# Shaping a Minibinder to the Surface of FliW

A binder to the flagellar assembly factor FliW from Paludibaculum faced a mixed chemical problem. The site combined nonpolar strands, loops with exposed backbone and scattered charges, so hydrophobic side chains had to be buried without stranding polar groups.

Target sequence: MQAIQTAYFGEVSFPEASVIRFERGLPGFEHETAFVSISREDCAPLIFLQSLATPKLCFVTMSVLPLCAGYQIDMQPDELSALRLPADCKPGIGSEFACLAIISVGEDGPPTANLMAPLVIHVPGSRAVQIIQADPAYQLRHPIGGPACS

Starting binder sequence: MSEEDLFERALKILEKYQKKEKKEFKNDKEYQEQKKRYADGLQRRLKERGIDEDVDASDTLPLPPGMLDVLDE

Co-folded model of the target and the binder:
């Protein structure tokens, strides 16, 4: 078990195997390569992605599936390489791959989810990468209170 | 709890976060800097893919301080 201090959840303990490695970091935070997911029953279905190195850096996410039941991951070769996977791998959301949208709660309008640039987690490898989807149906600012994208 | 109930709960939590951000963090320089860093970084990655979308700092959110206080309301 490893423990870290967080700005919003106090001390959080987790198995070392639960650390998610973002070898390329996140946009604007490329040096932030280790995160842990925090799930609380009173916050479900929200998932908090907490930096191990930076107590004040935490992203609010949720699975893309409740927002878009037919969501399809389409990864480029360099994105697959970030997960240490072969270029011909065809990832599908399920037991081996999770797909999370980062949530925005800007000043105006409803909360939104970024379906264009989700986070893909390869669960067996404990690695993740932010990808970019070319399908125009996957919006940068998908309204959470709006119609499902299915 | 049904999937519809969970979705509605998420909406309520996020709307409380939105109020707290607007009320308490609009002038927090460190928080606003984190939002800008993310937005700028995402803009760069979109540009590398040839995508001509504008990313605004208000469209992205690292978790603001005091998030757990929202849950106690």
């Amino acid at each position: 078990m490893q423990a870290i201090q967080t700005a919003y959840f106090g001390e959080v303990s987790f198995p070392e195997a639960s650390v998610i490695r973002f070898e390329r970091g996140l946009p604007g935070f490329e040096h932030e390569t280790a995160f842990v997911s925090i799930s609380r029953e009173d916050c479900a279905p929200l998932i908090f992605l907490q930096s191990l190195a930076t107590p004040k850096l935490c992203f609010v996410t949720m699975s893309v599936l409740p927002l878009c039941a037919g969501y399809q991951i389409d990864m480029q070769p360099d994105e697959l390489s970030a997960l240490r996977l072969p270029a011909d791998c065809k990832p599908g959301i399920g037991s081996e791959f999770a797909c999370l949208a980062i949530i925005s709660v800007g000043e105006d309008g409803p909360p939104t989810a970024n379906l264009m640039a989700p986070l893909v987690i390869h669960v067996p490898g404990s690695r993740a990468v932010q990808i970019i989807q070319a399908d125009p149906a996957y919006q940068l600012r998908h309204p959470i209170g709006g119609p499902a994208c299915s | 709890m049904s999937e519809e109930d969970l979705f509605e709960r998420a909406l309520k939590i996020l709307e409380k976060y939105q109020k707290k951000e607007k009320k308490e963090f609009k002038n927090d320089k460190e928080y606003q800097e984190q939002k800008k860093r993310y937005a700028d970084g995402l803009q760069r990655r979109l540009k590398e893919r040839g995508i001509d979308e504008d990313v605004d700092a208000s469209d992205t959110l690292p978790l603001p301080p005091g998030m757990l206080d929202v849950l106690d309301e």

The 73-residue binder had three helices, with a long loop between the second and third. Each round introduced substitutions into the best design so far, called the parent. All structures and outcomes were computed predictions, untested by experiment.

## Round 1: R37A and R45M

With R37A and R45M, the modelled complex seemed about as tightly bound. Both helix 2 arginines gave up hydrogen bonds to the target's backbone, and position 45 lost its salt bridge to target Glu30. Met45 lay against target Pro27 and Ile132, perhaps compensating through nonpolar contact. The parent was retained.

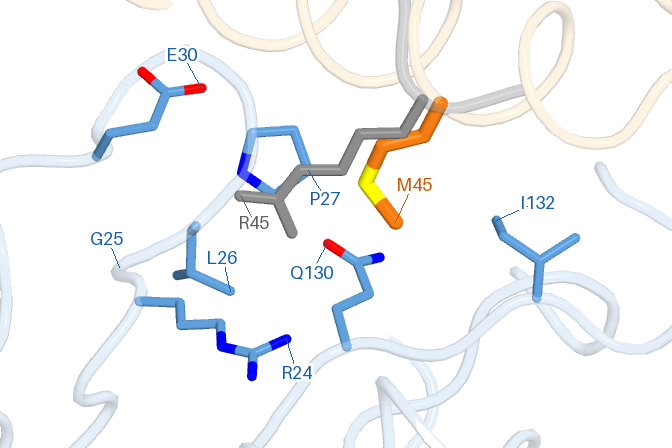
R45M near target Pro27, Glu30 and Ile132, with the old side chain gray, the new one orange and target residues blue. Each close-up shows one of several predicted models, with close polar atoms joined by dashes; only those that persist from model to model count as bonds in the text.

## Round 2: I13W and G41W

Per the model, I13W with G41W probably impaired recognition of the target severely. In helix 1, Ile13 had touched target Cys43 and Leu46; in helix 2, Gly41 had grazed target Pro27 and Gly28. Neither tryptophan could be placed reliably, so crowding was only a possible explanation. Both were discarded.

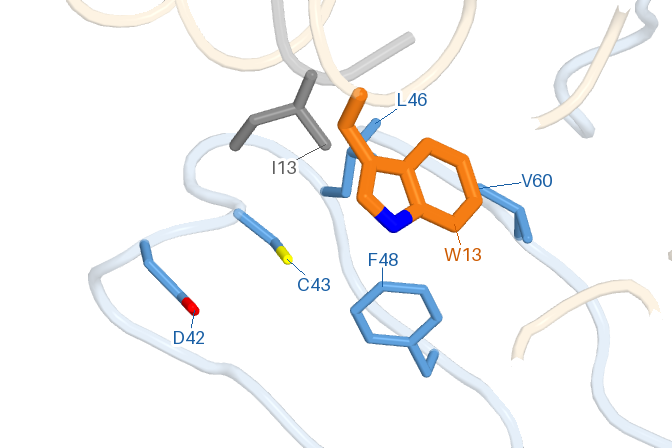
I13W beside target Cys43, Leu46 and Phe48.

## Round 3: E15K and E53D

The E15K/E53D variant's predicted affinity was roughly maintained. Lys15 in helix 1 met target Pro111 as glutamate had, suggesting a contact indifferent to charge. In the loop, the shorter Asp53 hardly reached target Met116. The parent stood.

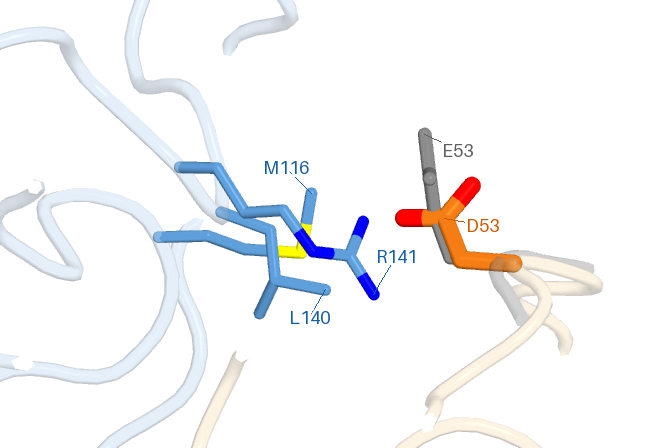
E53D near target Met116 and Arg141.

## Round 4: Q18D, R49N, L63V and L71G

From what the model said, Q18D, R49N, L63V and L71G together likely had little effect on binding. Yet Asp18 lost the hydrogen bonds to target Gly106 and Gly109, Asn49 the salt bridges to target Asp78 and Glu79, and Gly71 the contact with target Cys43. Val63 withdrew from the nonpolar patch around target Phe48. New contacts elsewhere did not clearly explain this tolerance. None was kept.

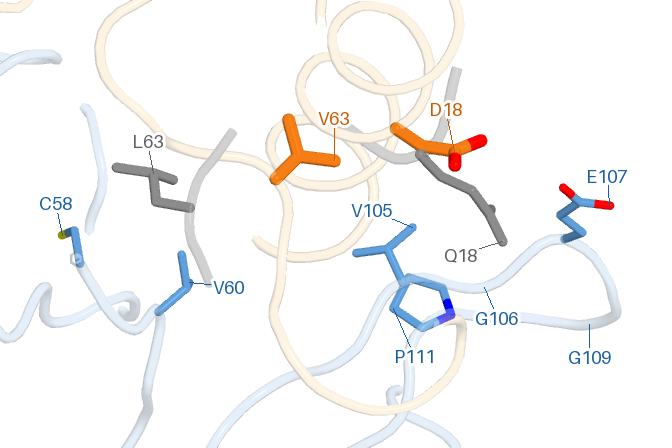
L63V and Q18D with target Cys58, Val60, Val105 and Gly106.

## Round 5: L61G and P62I

With the loop substitutions L61G and P62I, the predicted complex seemed more tightly bound. Gly61 surrendered leucine's contacts with target Ser104 and Val105 but made backbone hydrogen bonds to target Val60 and Ser104. Ile62 nestled against target Phe29, Leu57 and Phe59, a surface proline had only skimmed. Glycine's flexibility may have let the loop settle while isoleucine covered nonpolar side chains. This variant became the parent.

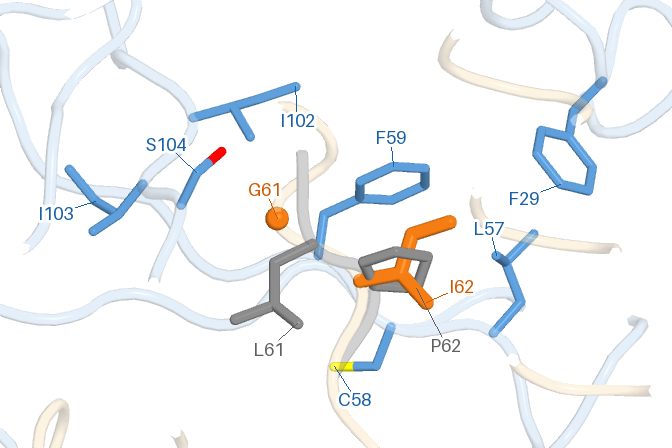
L61G and P62I with target Phe29, Leu57, Phe59 and Ser104.

## Round 6: E15K and Y17W

Per the model, E15K with Y17W probably enhanced recognition. In helix 1, Trp17 traded tyrosine's contact with target Phe48 for target Val60, Ile103 and Val105, aliphatic partners suited to a broad indole ring. Position 15 made no lasting contact before or after, making tryptophan the likelier contributor, though it was not tested alone. Both were carried forward.

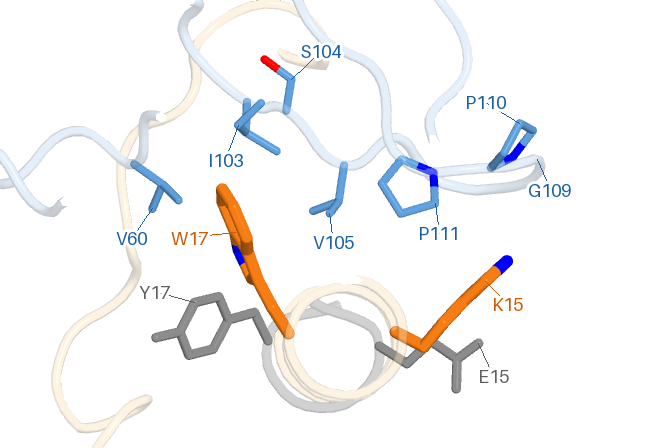
Y17W and E15K with target Val60, Ile103, Val105 and Pro111.

## Round 7: G41L, L46M, D54P and L63F

The predicted affinity of the G41L/L46M/D54P/L63F variant decreased sharply. In helix 2, Leu41 pressed against target Pro27 and Gly28, while Met46 kept target Met116 but lost Ile132. Pro54 and Phe63 preserved their predecessors' contacts, leaving the size of the drop unexplained. As in round 2, position 41 had been enlarged, hinting that space there was limited. The parent was retained.

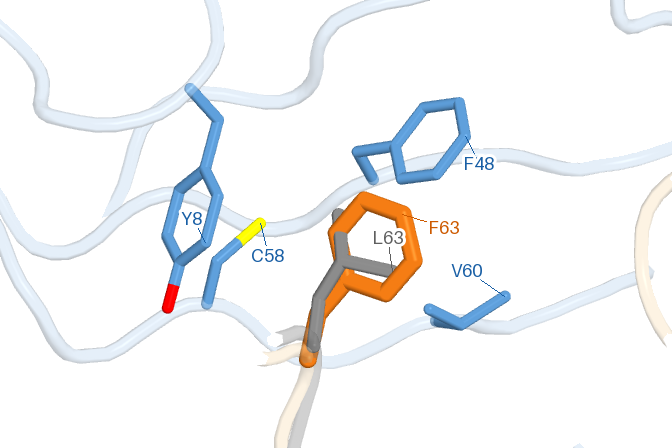
L63F among target Tyr8, Phe48, Cys58 and Val60.

## Round 8: L6K, A10M, S58G and L68F

From what the model said, L6K, A10M, S58G and L68F together likely enhanced binding. Met10 in helix 1 reached beyond target Pro45 and Leu46 to Met62. Phe68 in helix 3 kept leucine's partners, target Phe9 and Phe48, and added Tyr8, Arg40 and Cys43. Lys6 loosened the contact with target Ala44, and position 58 remained peripheral. Fuller hydrophobic burial was a plausible explanation, and all four entered the parent.

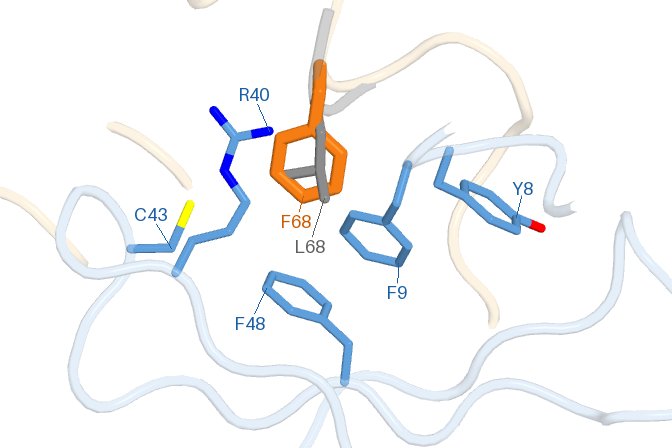
L68F among target Tyr8, Phe9, Arg40, Cys43 and Phe48.

## Round 9: L14I, I51V, D59E and F68M

With L14I, I51V, D59E and F68M, the modelled complex seemed more loosely bound. Ile14, branched near the helix backbone, kept target Pro111 but lost Leu46, Ile103 and Val105. Met68 lost target Cys43. Glu59 retained the salt bridge to target Arg141 but not the backbone hydrogen bond to Ser104, while Val51 still met target Met116. Several losses may have accumulated, and the variant was dropped.

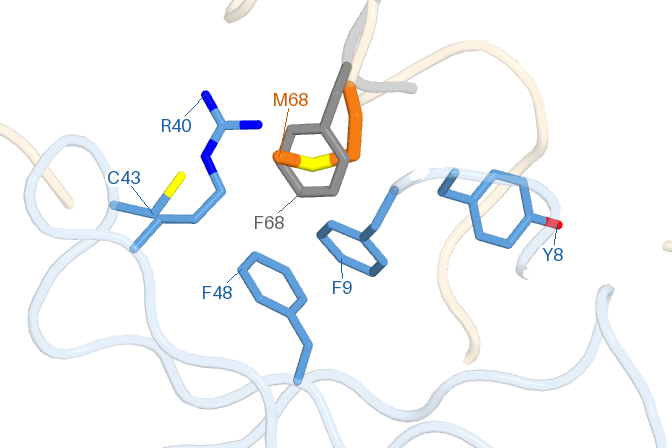
F68M among target Tyr8, Phe9, Cys43 and Phe48.

## Round 10: Q18R and I62A

Per the model, Q18R with I62A probably impaired recognition. Arg18 stayed against target Val105 and kept the hydrogen bond to Gly109, though not to Gly106. Ala62 was too short to cover target Phe29, Leu57 and Phe59, which seemed the likelier cost. Neither was adopted.

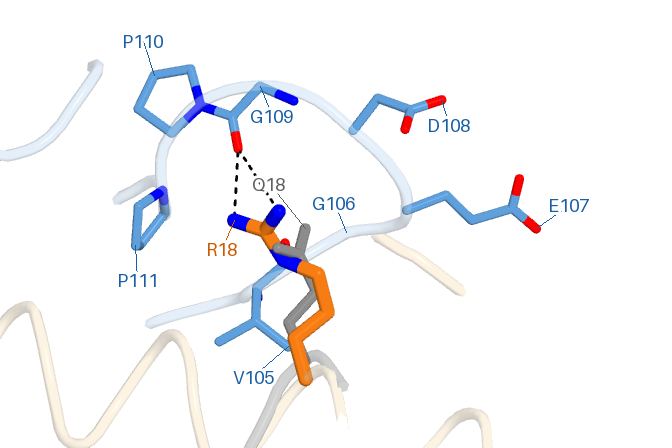
Q18R beside target Val105, Gly106 and Gly109.

## Round 11: M10A and I62L

The M10A/I62L variant's predicted affinity decreased greatly. Ala10 no longer reached target Met62, and Leu62 held target Phe59 but released Phe29 and Leu57. Two hydrophobic patches thus thinned at once, and their shares of the loss could not be separated. The parent stood.

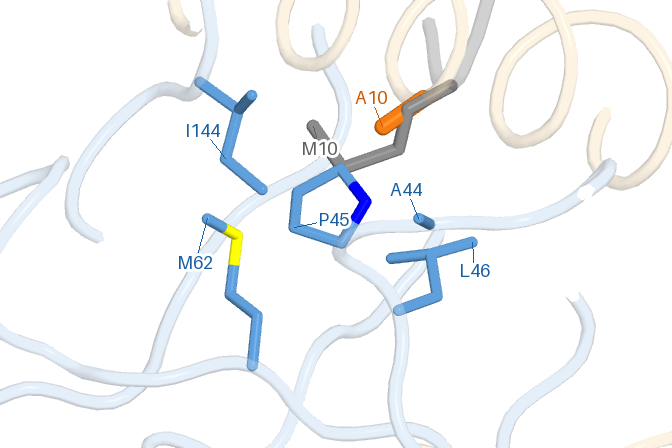
M10A near target Pro45, Leu46 and Met62.

## Round 12: Q18H and R37A

From what the model said, Q18H with R37A likely left binding about the same. His18 hydrogen-bonded to the backbone of target Gly106 and Glu107, substituting for glutamine's bonds to that loop. Ala37 lost the bond to target Gly28 but still touched Phe29, again suggesting that the arginine was dispensable. Neither was kept.

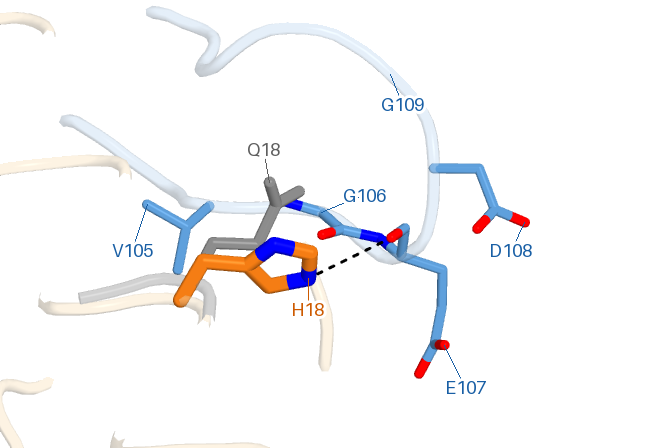
Q18H beside target Val105, Gly106 and Glu107.

## Round 13: L11R and K22N

With L11R and K22N in helix 1, the predicted complex seemed about as tightly bound. Arg11 lay along target Ile144 and Gly145, its aliphatic stem apparently standing in for leucine. Asn22 lost the salt bridge to target Asp108 but preserved the hydrogen bond to the Glu107 backbone. The parent was retained.

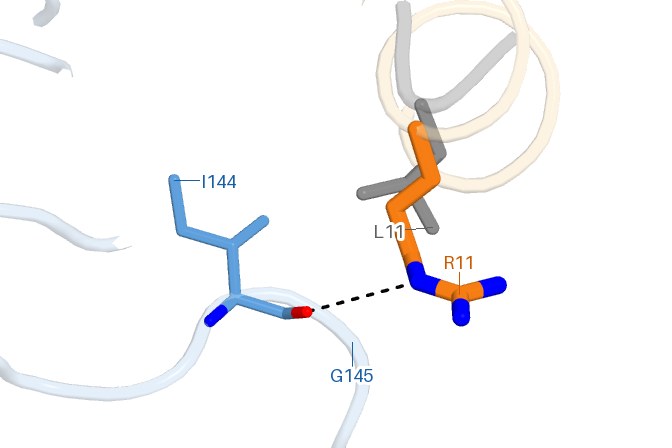
L11R beside target Ile144 and Gly145.

## Round 14: K6L and Q18R

Per the model, K6L with Q18R probably left recognition intact. Leu6, like lysine, only brushed target Ala44 and Pro45. Arg18 extended the hydrogen bonding to the backbone of target Val105 and Asp108, without evident benefit. Its tolerance here pointed further toward I62A as the liability in round 10. The parent stayed.

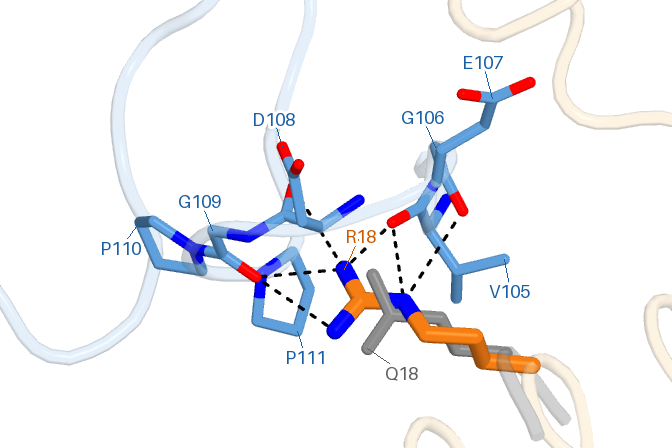
Q18R along the target segment from Val105 to Pro111.

## Round 15: I13E and P64W

The I13E/P64W variant's predicted affinity decreased. Glu13 lost isoleucine's contact with target Cys43 and placed a carboxylate near target Asp42, a potentially unfavorable pairing. In the loop, Trp64 hardly touched target Tyr8, just as proline had, and binder Leu63 lost its backbone hydrogen bond to that tyrosine. Either substitution could have been responsible, and both were discarded.

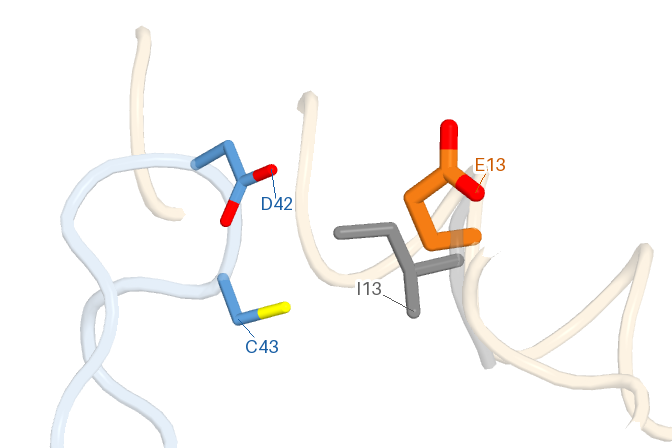
I13E near target Asp42 and Cys43.

## Round 16: I13L and K15R

From what the model said, I13L with K15R likely had no appreciable effect on binding. Leu13 preserved the nonpolar contact with target Cys43. Arg15 kept lysine's contact with target Pro111 and hydrogen bond to Gly109, and also touched Pro110. These conservative exchanges were not adopted.

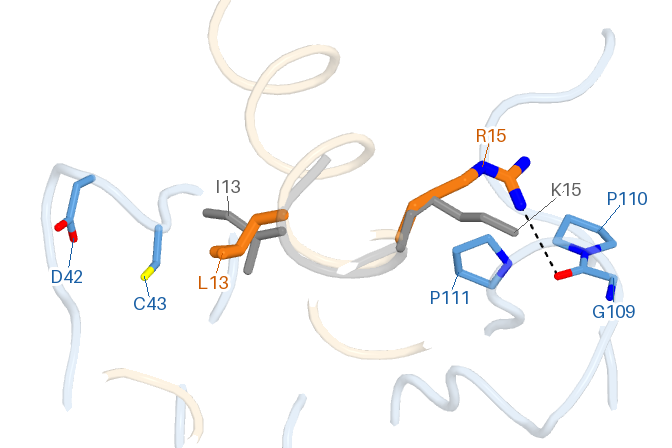
K15R and I13L with target Cys43, Gly109, Pro110 and Pro111.

## Round 17: E30Y and R37E

With E30Y and R37E in helix 2, the modelled complex seemed about as tightly bound. Tyr30 rested against target Lys56 in place of a salt bridge. Glu37 lost the hydrogen bond to target Gly28 but still touched Phe29. Neither original charge appeared essential, and the parent stood.

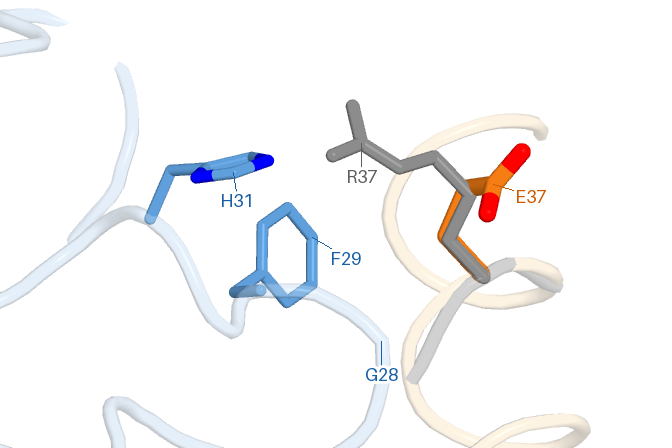
R37E near target Gly28, Phe29 and His31.

## Round 18: D5Q and M67F

Per the model, D5Q with M67F probably enhanced recognition. In helix 3, Phe67 engaged target Phe48, where methionine had made no stable contact, and binder Leu63, Pro65 and Leu71 gained contacts nearby. Position 5 remained off the interface. Aromatic packing was the likelier explanation, although removing a charge could have contributed. Both were carried forward.

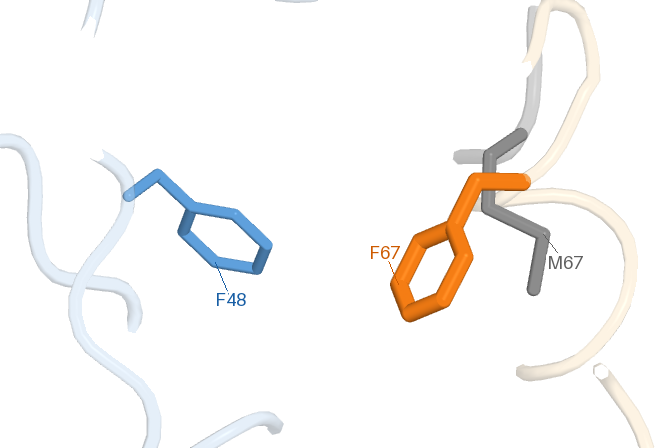
M67F beside target Phe48.

## Round 19: Q34L and L71V

The Q34L/L71V variant's predicted affinity was roughly maintained. Leu34 in helix 2 added target Lys56 to its contact with Phe29, and Val71 in helix 3 added target Asp42 to Cys43. Binder Ile62, however, lost target Phe29, perhaps offsetting these gains. The parent was retained.

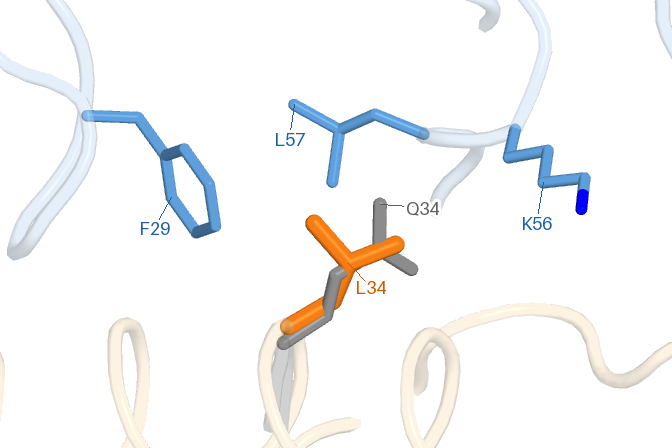
Q34L near target Phe29, Lys56 and Leu57.

## What the site asked of a binder

The best design emerged from round 18 and combined D5Q, L6K, A10M, E15K, Y17W, S58G, L61G, P62I, M67F and L68F. It was predicted to bind far better than the starting design, with a confidently modelled interface.

Final binder sequence: MSEEQKFERMLKILKKWQKKEKKEFKNDKEYQEQKKRYADGLQRRLKERGIDEDVDAGDTGILPPGFFDVLDE

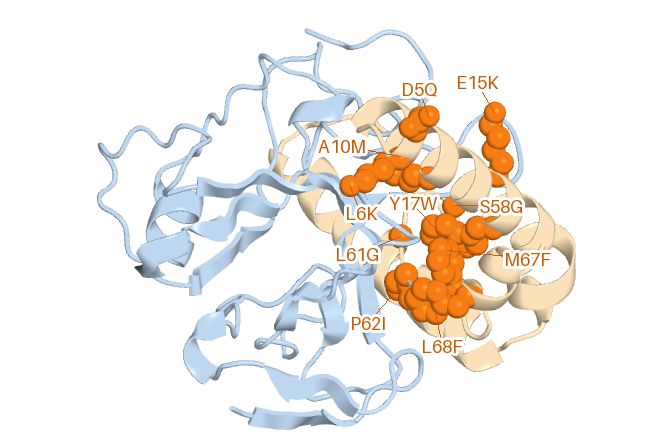
The final complex, with the target pale blue, the binder pale orange and side chains that differ from the start as orange spheres.

The predictions favored well-fitted hydrophobic side chains in three regions, although substitutions always came in groups. Helix 1 offered methionine at 10 to reach target Met62, leucine at 14 against target Leu46 and Ile103, and tryptophan at 17 over target Val60 and Val105. The loop paired a flexible glycine at 61 with isoleucine at 62, covering target Phe29, Leu57 and Phe59. Helix 3 brought phenylalanines at 67 and 68 to the aromatic patch around target Phe48. Binder Tyr38 and Leu42, never varied, covered target Pro27 throughout.

Polar contacts were more negotiable. Binder positions 15, 18 and 37 accepted varied side chains, and several salt bridges disappeared without a net predicted penalty. The modelled results argued against shortening Met10, reshaping Leu14 or Ile62, enlarging Gly41, or replacing the aliphatic residue at 13 with tryptophan or glutamate. Above all, they favored side chains shaped to fill FliW's nonpolar patches.